# Fitting an antibody to arsenate reductase

How do you grip a surface where oily side chains sit right beside charged ones? This site on arsenate reductase from Mortierellaceae mixes methionine, phenylalanine and proline with glutamate, arginine and lysine. Covering the first group is favorable, but stripping water from the second carries a cost.

Target sequence: MKPPMITIYHNPRSAVSREALRLLKQASTHQVFRVDLVQNITESPTAAQVTAICGYLGKGVPERGARMLLVPEARMAHTVAQAIEAIQADPTFLKKPLLVNWVQSRAVIADPPYIVKDFVKGVGLKAGNQ

Starting antibody Fv: VH: EVKLEESGGGLVQPGGSLKLSCAASGFTGPPLTMSWVRQTPDKRLELVAATYVIFDTTYYPDSVKGRFTISRDRAKNTLYLQMSSLKSEDTAMYYCTRDIRRGYELTTYWGQGTLVTVSA VL: DIVMTQSQKFMSTSVGDRVTVTCKASQNVEDSLAWYQQKPGQSPKGLIYSATKRESGVPDRFIGSGSGTDFTLTISNVQSGDLAEYFCQQFYTDPPTFGAGTKLELK

Structure prediction before any mutation:
């Protein structure tokens, strides 16, 4: 059984994002899960992934998720399609740090960074052969 | 080296019309947002029109909706504000603005302003 | 509309001081907050966007803080060129709205 994986979309130039990454890596040393680090400025989720993340963030209200996924200066985007278009035009419109657990269909913006601690609760505690 | 330069302001009677222009020079790449912001005599700032370039959509606050129209000429790199049915409360310095995003950095540029006075 | 309140119209200071300009939103605007500087006879100039991020070329002595409803602009080591009016602006929801300004003056 593979360990679960948490993806973090990281901005190395952001203190908030650095602390979120530090907390995530710290948790992964005590709980058995992998960290998928995305930190290249030009890397972004695909259109299908953005659609999924909007559903995760908005907790069943995808348009709420679309607004949460984007940096504040992209506030004119109101729909999932607009969020995709914005991120495709400029990957830096993706609000970071973003944590995604694809298997559990969960996502958060880890600002403030202590949100990481809540997000990882219970992740990997069953990574053994139970 | 980048510059925004407004023009077209002046004295106009209530009910009149003016068309403001904002010539842009020295900019590379498309802006995120272009807007008109006015500053009334009491120094209060108010956005009166915006165009969101990615979506080619516009926004107008209720105070000017139906009276003001933002438009642009891409060939001349010029932003316009067509104002009609002008009122005394429209008296202000009108600035054009341009938001430029490069990487994670945003810069908002402002022109020098053009004065509109609406008085009988 | 979201009302942005800058409770102090004027603040007196001296060169070298540290001053804090406050801005309160009438409802939660998250981090969708900008700060502008306007010197006498000039147009506004962007300083801070997204509550805490300095625009390129803005000195490190300008520090934006806050989220939600309570925001501050702190200016350390005040210089004569910092004597200006400072405006906050929310861009969380339409219409974007500005505070009435805080003018920083010499003692």

Antibody residues are marked HC (heavy chain) or LC (light chain), and unmarked residues belong to the target. Numbering is sequential along each chain. All structures and binding effects here are computed, and would take experiments to confirm. Each candidate modifies the current lead, initially the starting antibody, and is compared with it.

## 1. HC Tyr52Trp and HC Arg101Leu

Problem: Does the site suit a larger ring in CDR-H2 and an uncharged residue in CDR-H3?

Solution: The pair brings a large predicted loss and is dropped. In the lead, HC Tyr52 rests on Met76, while HC Arg101 forms a salt bridge with Glu73 and hydrogen-bonds to Thr92. Leucine's side chain can do neither, but this candidate cannot be placed reliably, so the cause stays uncertain.

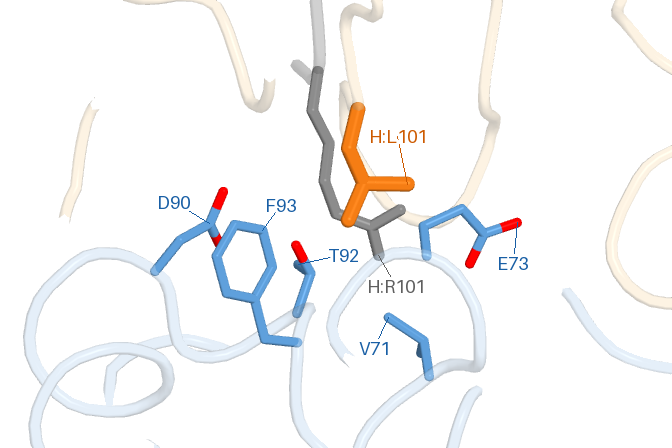
HC Arg101Leu near Glu73, Thr92 and Phe93, with the old side chain gray, the new one orange and target residues blue. These views use one predicted model apiece and draw its polar contacts as dashes; the discussion ignores those that don't recur across predictions.

## 2. LC Phe91Tyr

Problem: What does an added hydroxyl do in CDR-L3?

Solution: Predicted affinity is about the same, and the lead stays. Both rings lie against Pro72, Glu73 and Arg75, although a backbone hydrogen bond to Arg75 disappears, as does the bond from LC Ser50 to Glu73.

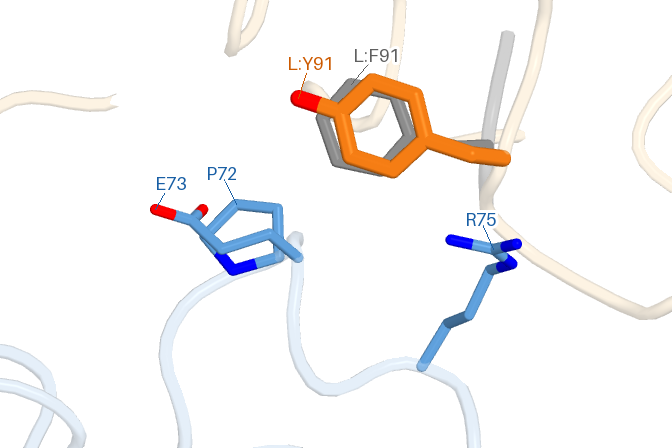
LC Phe91Tyr beside Pro72, Glu73 and Arg75.

## 3. HC Leu32Pro

Problem: How does proline fare in CDR-H1?

Solution: It underperforms badly in silico and is discarded. HC Leu32 touches Glu73 and Phe93, whereas proline reaches only Phe93. Its shorter reach and constrained backbone may both contribute.

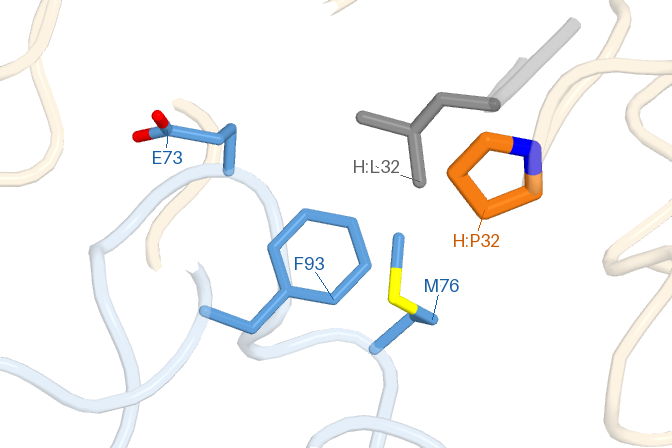
HC Leu32Pro with Glu73, Met76 and Phe93.

## 4. HC Ile54Leu and HC Arg101Lys

Problem: Do two conservative swaps matter?

Solution: Predicted affinity increases, making this the current lead. HC residue 54, in CDR-H2, shifts from Glu85 and Phe93 to Ala86. HC Lys101 still meets Thr92 and Phe93 but lacks arginine's bridge to Glu73. These contacts do not explain the gain, and neither mutation can take sole credit.

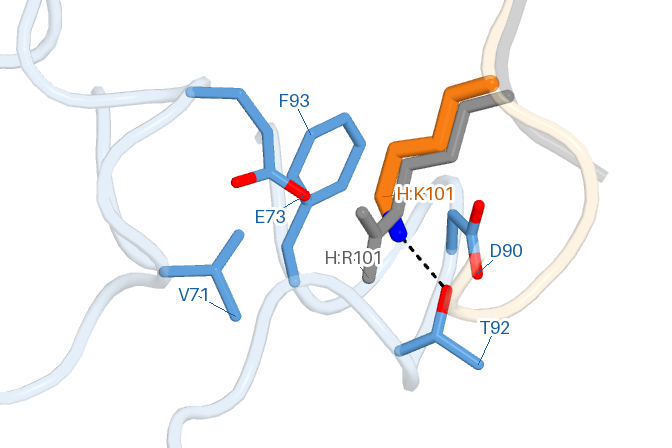
HC Arg101Lys among Glu73, Asp90, Thr92 and Phe93.

## 5. HC Tyr104Asn and LC Ser50Val

Problem: What about a smaller residue in CDR-H3 and a nonpolar one in CDR-L2?

Solution: This candidate is expected to be a weaker binder and is set aside. HC Tyr104 touches Asn11, Ile41 and Thr92 and hydrogen-bonds to Lys96; asparagine retains only Thr92. LC Val50 stays against Pro72 but lacks serine's hydrogen bond to Glu73. Either loss could matter.

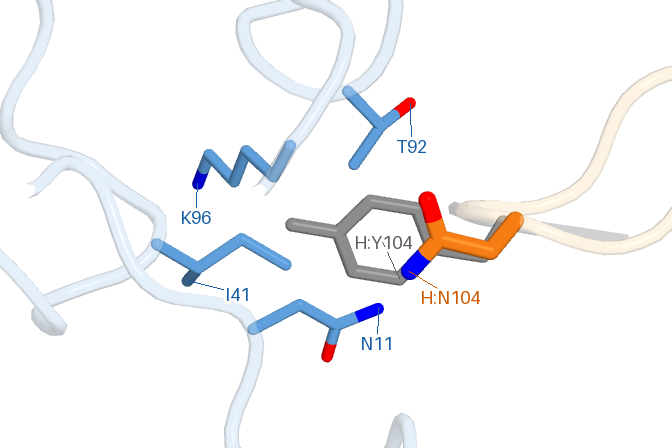
HC Tyr104Asn with Asn11, Ile41, Thr92 and Lys96.

## 6. HC Leu54Tyr

Problem: Does an aromatic ring suit this CDR-H2 position?

Solution: Predicted affinity decreases, so leucine stays. Tyrosine trades Ala86 for Ala89 and Phe93, while HC Lys101 gains a salt bridge to Asp90. The smaller leucine may simply fit this helical surface better.

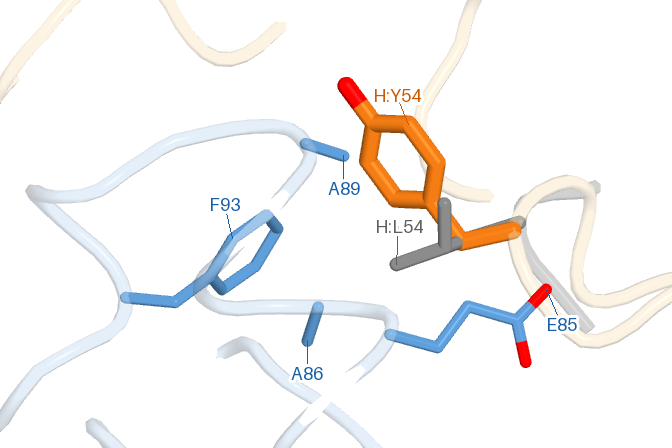
HC Leu54Tyr near Ala86, Ala89 and Phe93.

## 7. HC Lys101Ala

Problem: What happens when this lysine shrinks to a methyl group?

Solution: Predicted affinity decreases sharply, and lysine is retained. No dependable bound structure emerges. Alanine presumably cannot replace lysine's hydrogen bond to Thr92 or its packing against Thr92 and Phe93.

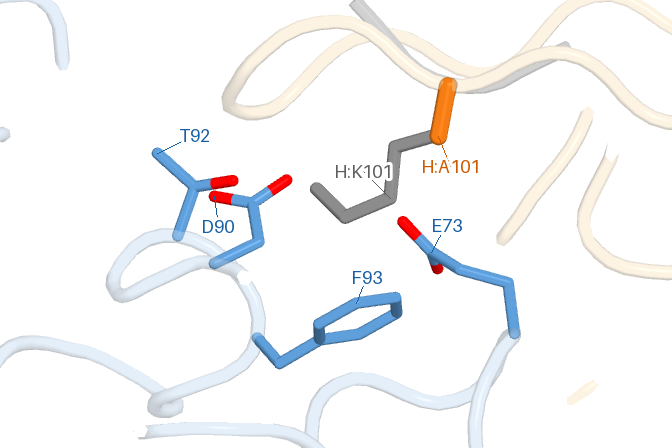
HC Lys101Ala overlaid on the earlier design's pose, near Glu73, Asp90, Thr92 and Phe93.

## 8. HC Leu54Arg and LC Tyr92Phe

Problem: What if CDR-H2 gains a charge and CDR-L3 sheds a hydroxyl?

Solution: The result is a predicted loss, and neither is kept. HC Arg54 adds Glu85 to leucine's Ala86 contact but forms no salt bridge. LC Phe92 gives up tyrosine's packing and backbone hydrogen bond with Arg67. Either the unpaired charge or that separation could be responsible.

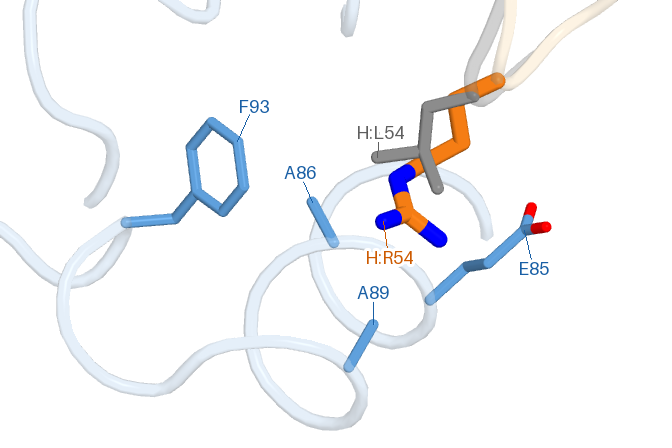
HC Leu54Arg beside Glu85 and Ala86.

## 9. LC Asp31Lys and LC Tyr92Leu

Problem: How does a CDR-L1 charge reversal combine with removing a CDR-L3 ring?

Solution: Predicted affinity holds roughly steady, leaving the lead in place. LC Asp31's salt bridge to Lys95 vanishes, and LC Leu92 only grazes Arg67. New contacts, including a bridge from HC Lys101 to Asp90, may compensate.

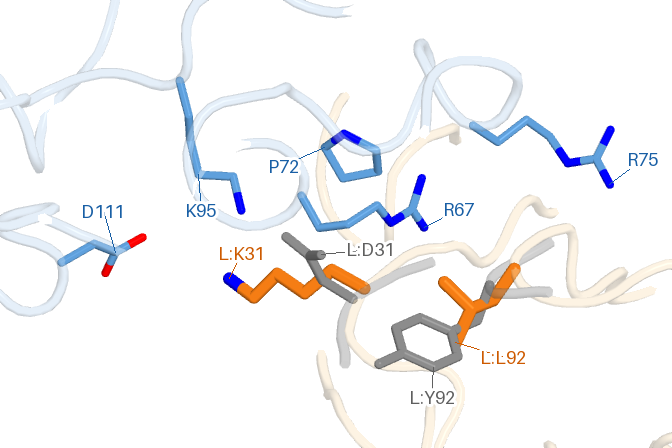
LC Asp31Lys and LC Tyr92Leu with Arg67, Pro72, Lys95 and Asp111.

## 10. HC Thr33Ile and LC Phe91Tyr

Problem: What happens when the earlier tyrosine swap accompanies an oilier CDR-H1?

Solution: The pair outperforms in silico and becomes the current lead. HC Ile33 settles against Met76, which threonine hardly reaches. LC Tyr91 contacts Glu73 and Arg75 as well as phenylalanine's Pro72. Candidate 2's neutral result points toward isoleucine as the contributor, although the background differs.

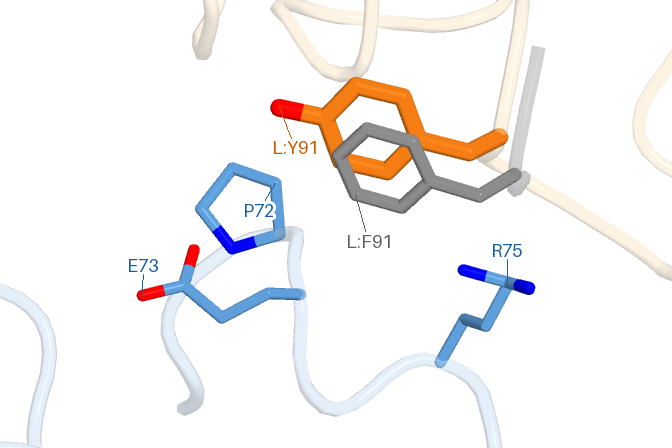
LC Phe91Tyr with Pro72, Glu73 and Arg75.

## 11. HC Ile33Arg

Problem: Does the same CDR-H1 position suit a long, charged side chain?

Solution: A weaker binder is expected, so isoleucine remains. Arginine leaves Met76 without finding a stable partner, and HC Tyr52 loses hold of Arg75, which pairs with LC Glu30 and LC Asp31. Methionine probably prefers a nonpolar neighbor.

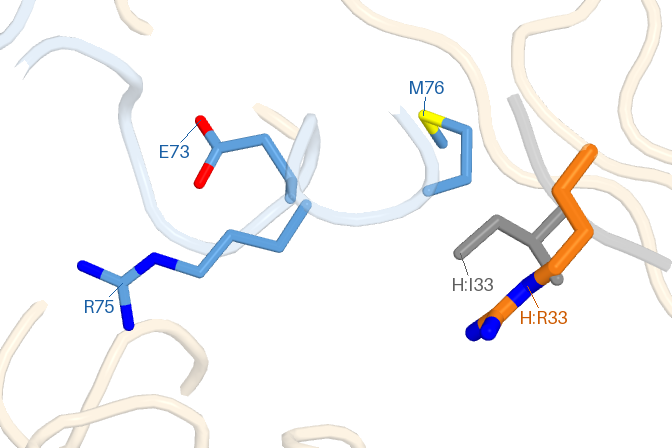
HC Ile33Arg near Glu73, Arg75 and Met76.

## 12. LC Pro96Val

Problem: What does replacing this CDR-L3 proline with valine do?

Solution: It yields a predicted gain and joins the current lead. Valine nestles against Arg75, which proline only brushes. That closer fit plausibly outweighs the lost contact between LC Tyr91 and Glu73.

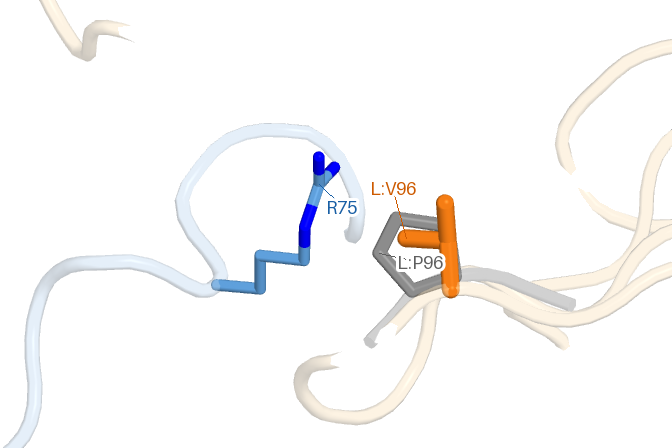
LC Pro96Val beside Arg75.

## 13. HC Leu32Trp and HC Tyr104Ser

Problem: What if aromatic bulk moves from CDR-H3 to CDR-H1?

Solution: A much weaker binder is expected, and the lead stands. HC Trp32 keeps Phe93, adds Ala74 and Met76, and hydrogen-bonds to Glu73's backbone. HC Ser104, however, merely skims Thr92, losing tyrosine's contacts with Asn11, Val71, Leu94 and Lys96. HC Tyr52 also releases Arg75, so the damage may have several sources.

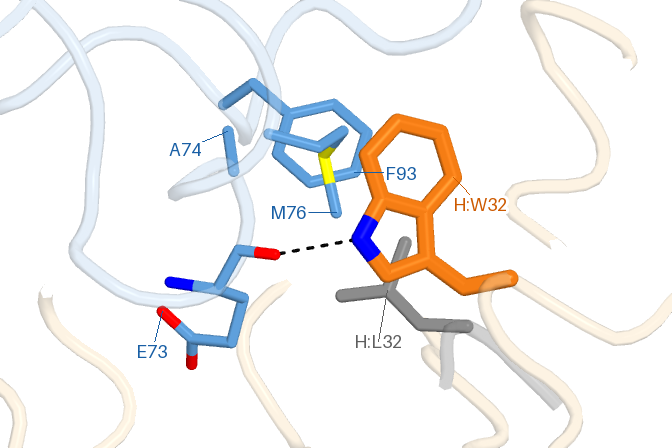
HC Leu32Trp among Glu73, Ala74, Met76 and Phe93.

## 14. HC Leu54Ile and HC Lys101Arg

Problem: How do these two starting residues perform in the current lead?

Solution: They underperform by a wide margin in silico and are not restored. HC Ile54 keeps Phe93 but loses Ala86. HC Arg101 bridges to Glu73, as lysine now does, and also to Asp90. The contacts leave so large a drop unexplained, but the direction agrees with candidate 4.

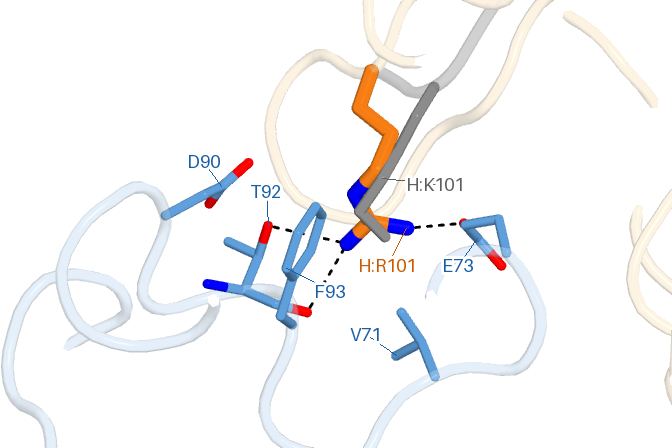
HC Lys101Arg with Glu73, Asp90, Thr92 and Phe93.

## 15. HC Tyr52Ser and LC Asp94Asn

Problem: What follows from trimming a CDR-H2 ring and neutralizing a CDR-L3 acid?

Solution: The predicted loss is large, and both are dropped. HC Tyr52 hydrogen-bonds to Arg75 and lies against it and Met76; serine makes no lasting contact. LC Asn94 touches Met76 but forfeits aspartate's salt bridge to Arg75. Removing both partners of that arginine is a likely cause.

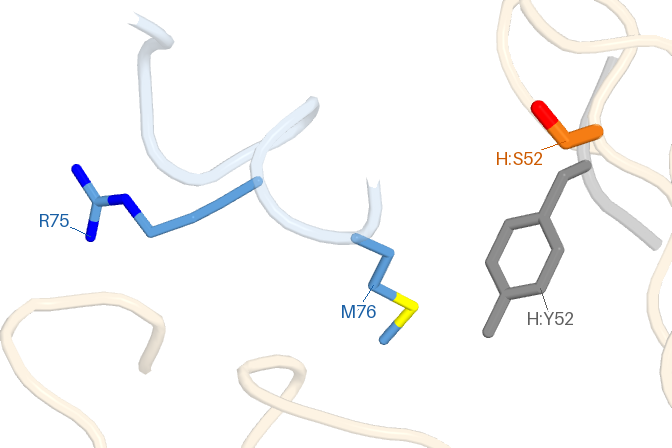
HC Tyr52Ser beside Arg75 and Met76.

## What this target wants

Candidate 12 is the best overall and is expected to be a far stronger binder than the start. It carries HC Thr33Ile, HC Ile54Leu, HC Arg101Lys, LC Phe91Tyr and LC Pro96Val.

Final sequence: VH: EVKLEESGGGLVQPGGSLKLSCAASGFTGPPLIMSWVRQTPDKRLELVAATYVLFDTTYYPDSVKGRFTISRDRAKNTLYLQMSSLKSEDTAMYYCTRDIKRGYELTTYWGQGTLVTVSA VL: DIVMTQSQKFMSTSVGDRVTVTCKASQNVEDSLAWYQQKPGQSPKGLIYSATKRESGVPDRFIGSGSGTDFTLTISNVQSGDLAEYFCQQYYTDPVTFGAGTKLELK

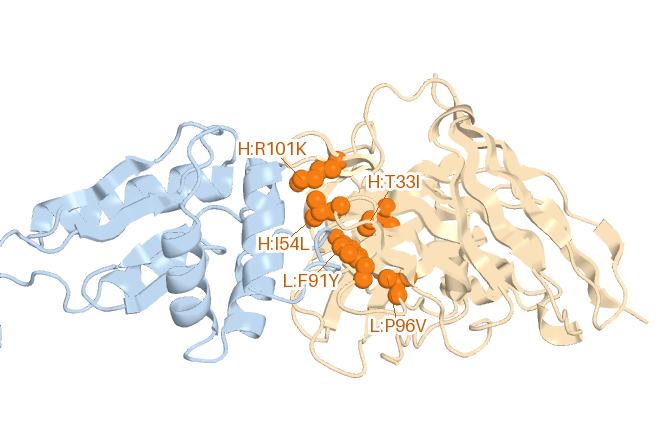
The final complex, with the target pale blue, the antibody pale orange and mutated side chains as orange spheres.

The predictions favor medium-sized nonpolar side chains at several points: HC Leu32 and HC Leu54 around Phe93, HC Ile33 on Met76, and LC Val96 against Arg75. They also favor a long, positive HC Lys101 reaching Glu73, Thr92 and Phe93.

With less certainty, because the evidence comes from paired mutations, they favor an aromatic HC Tyr104 spanning Asn11 to Lys96 across the surface, and HC Tyr52 and LC Asp94 as polar partners for Arg75. LC positions 31 and 92 appear more forgiving.

The predictions argue against proline at HC 32, arginine at HC 33, bulkier residues at HC 54, and shortening the side chains at HC 52, HC 101 or HC 104. On this mixed surface, modelled affinity seems to depend more on side-chain fit than on extra salt bridges.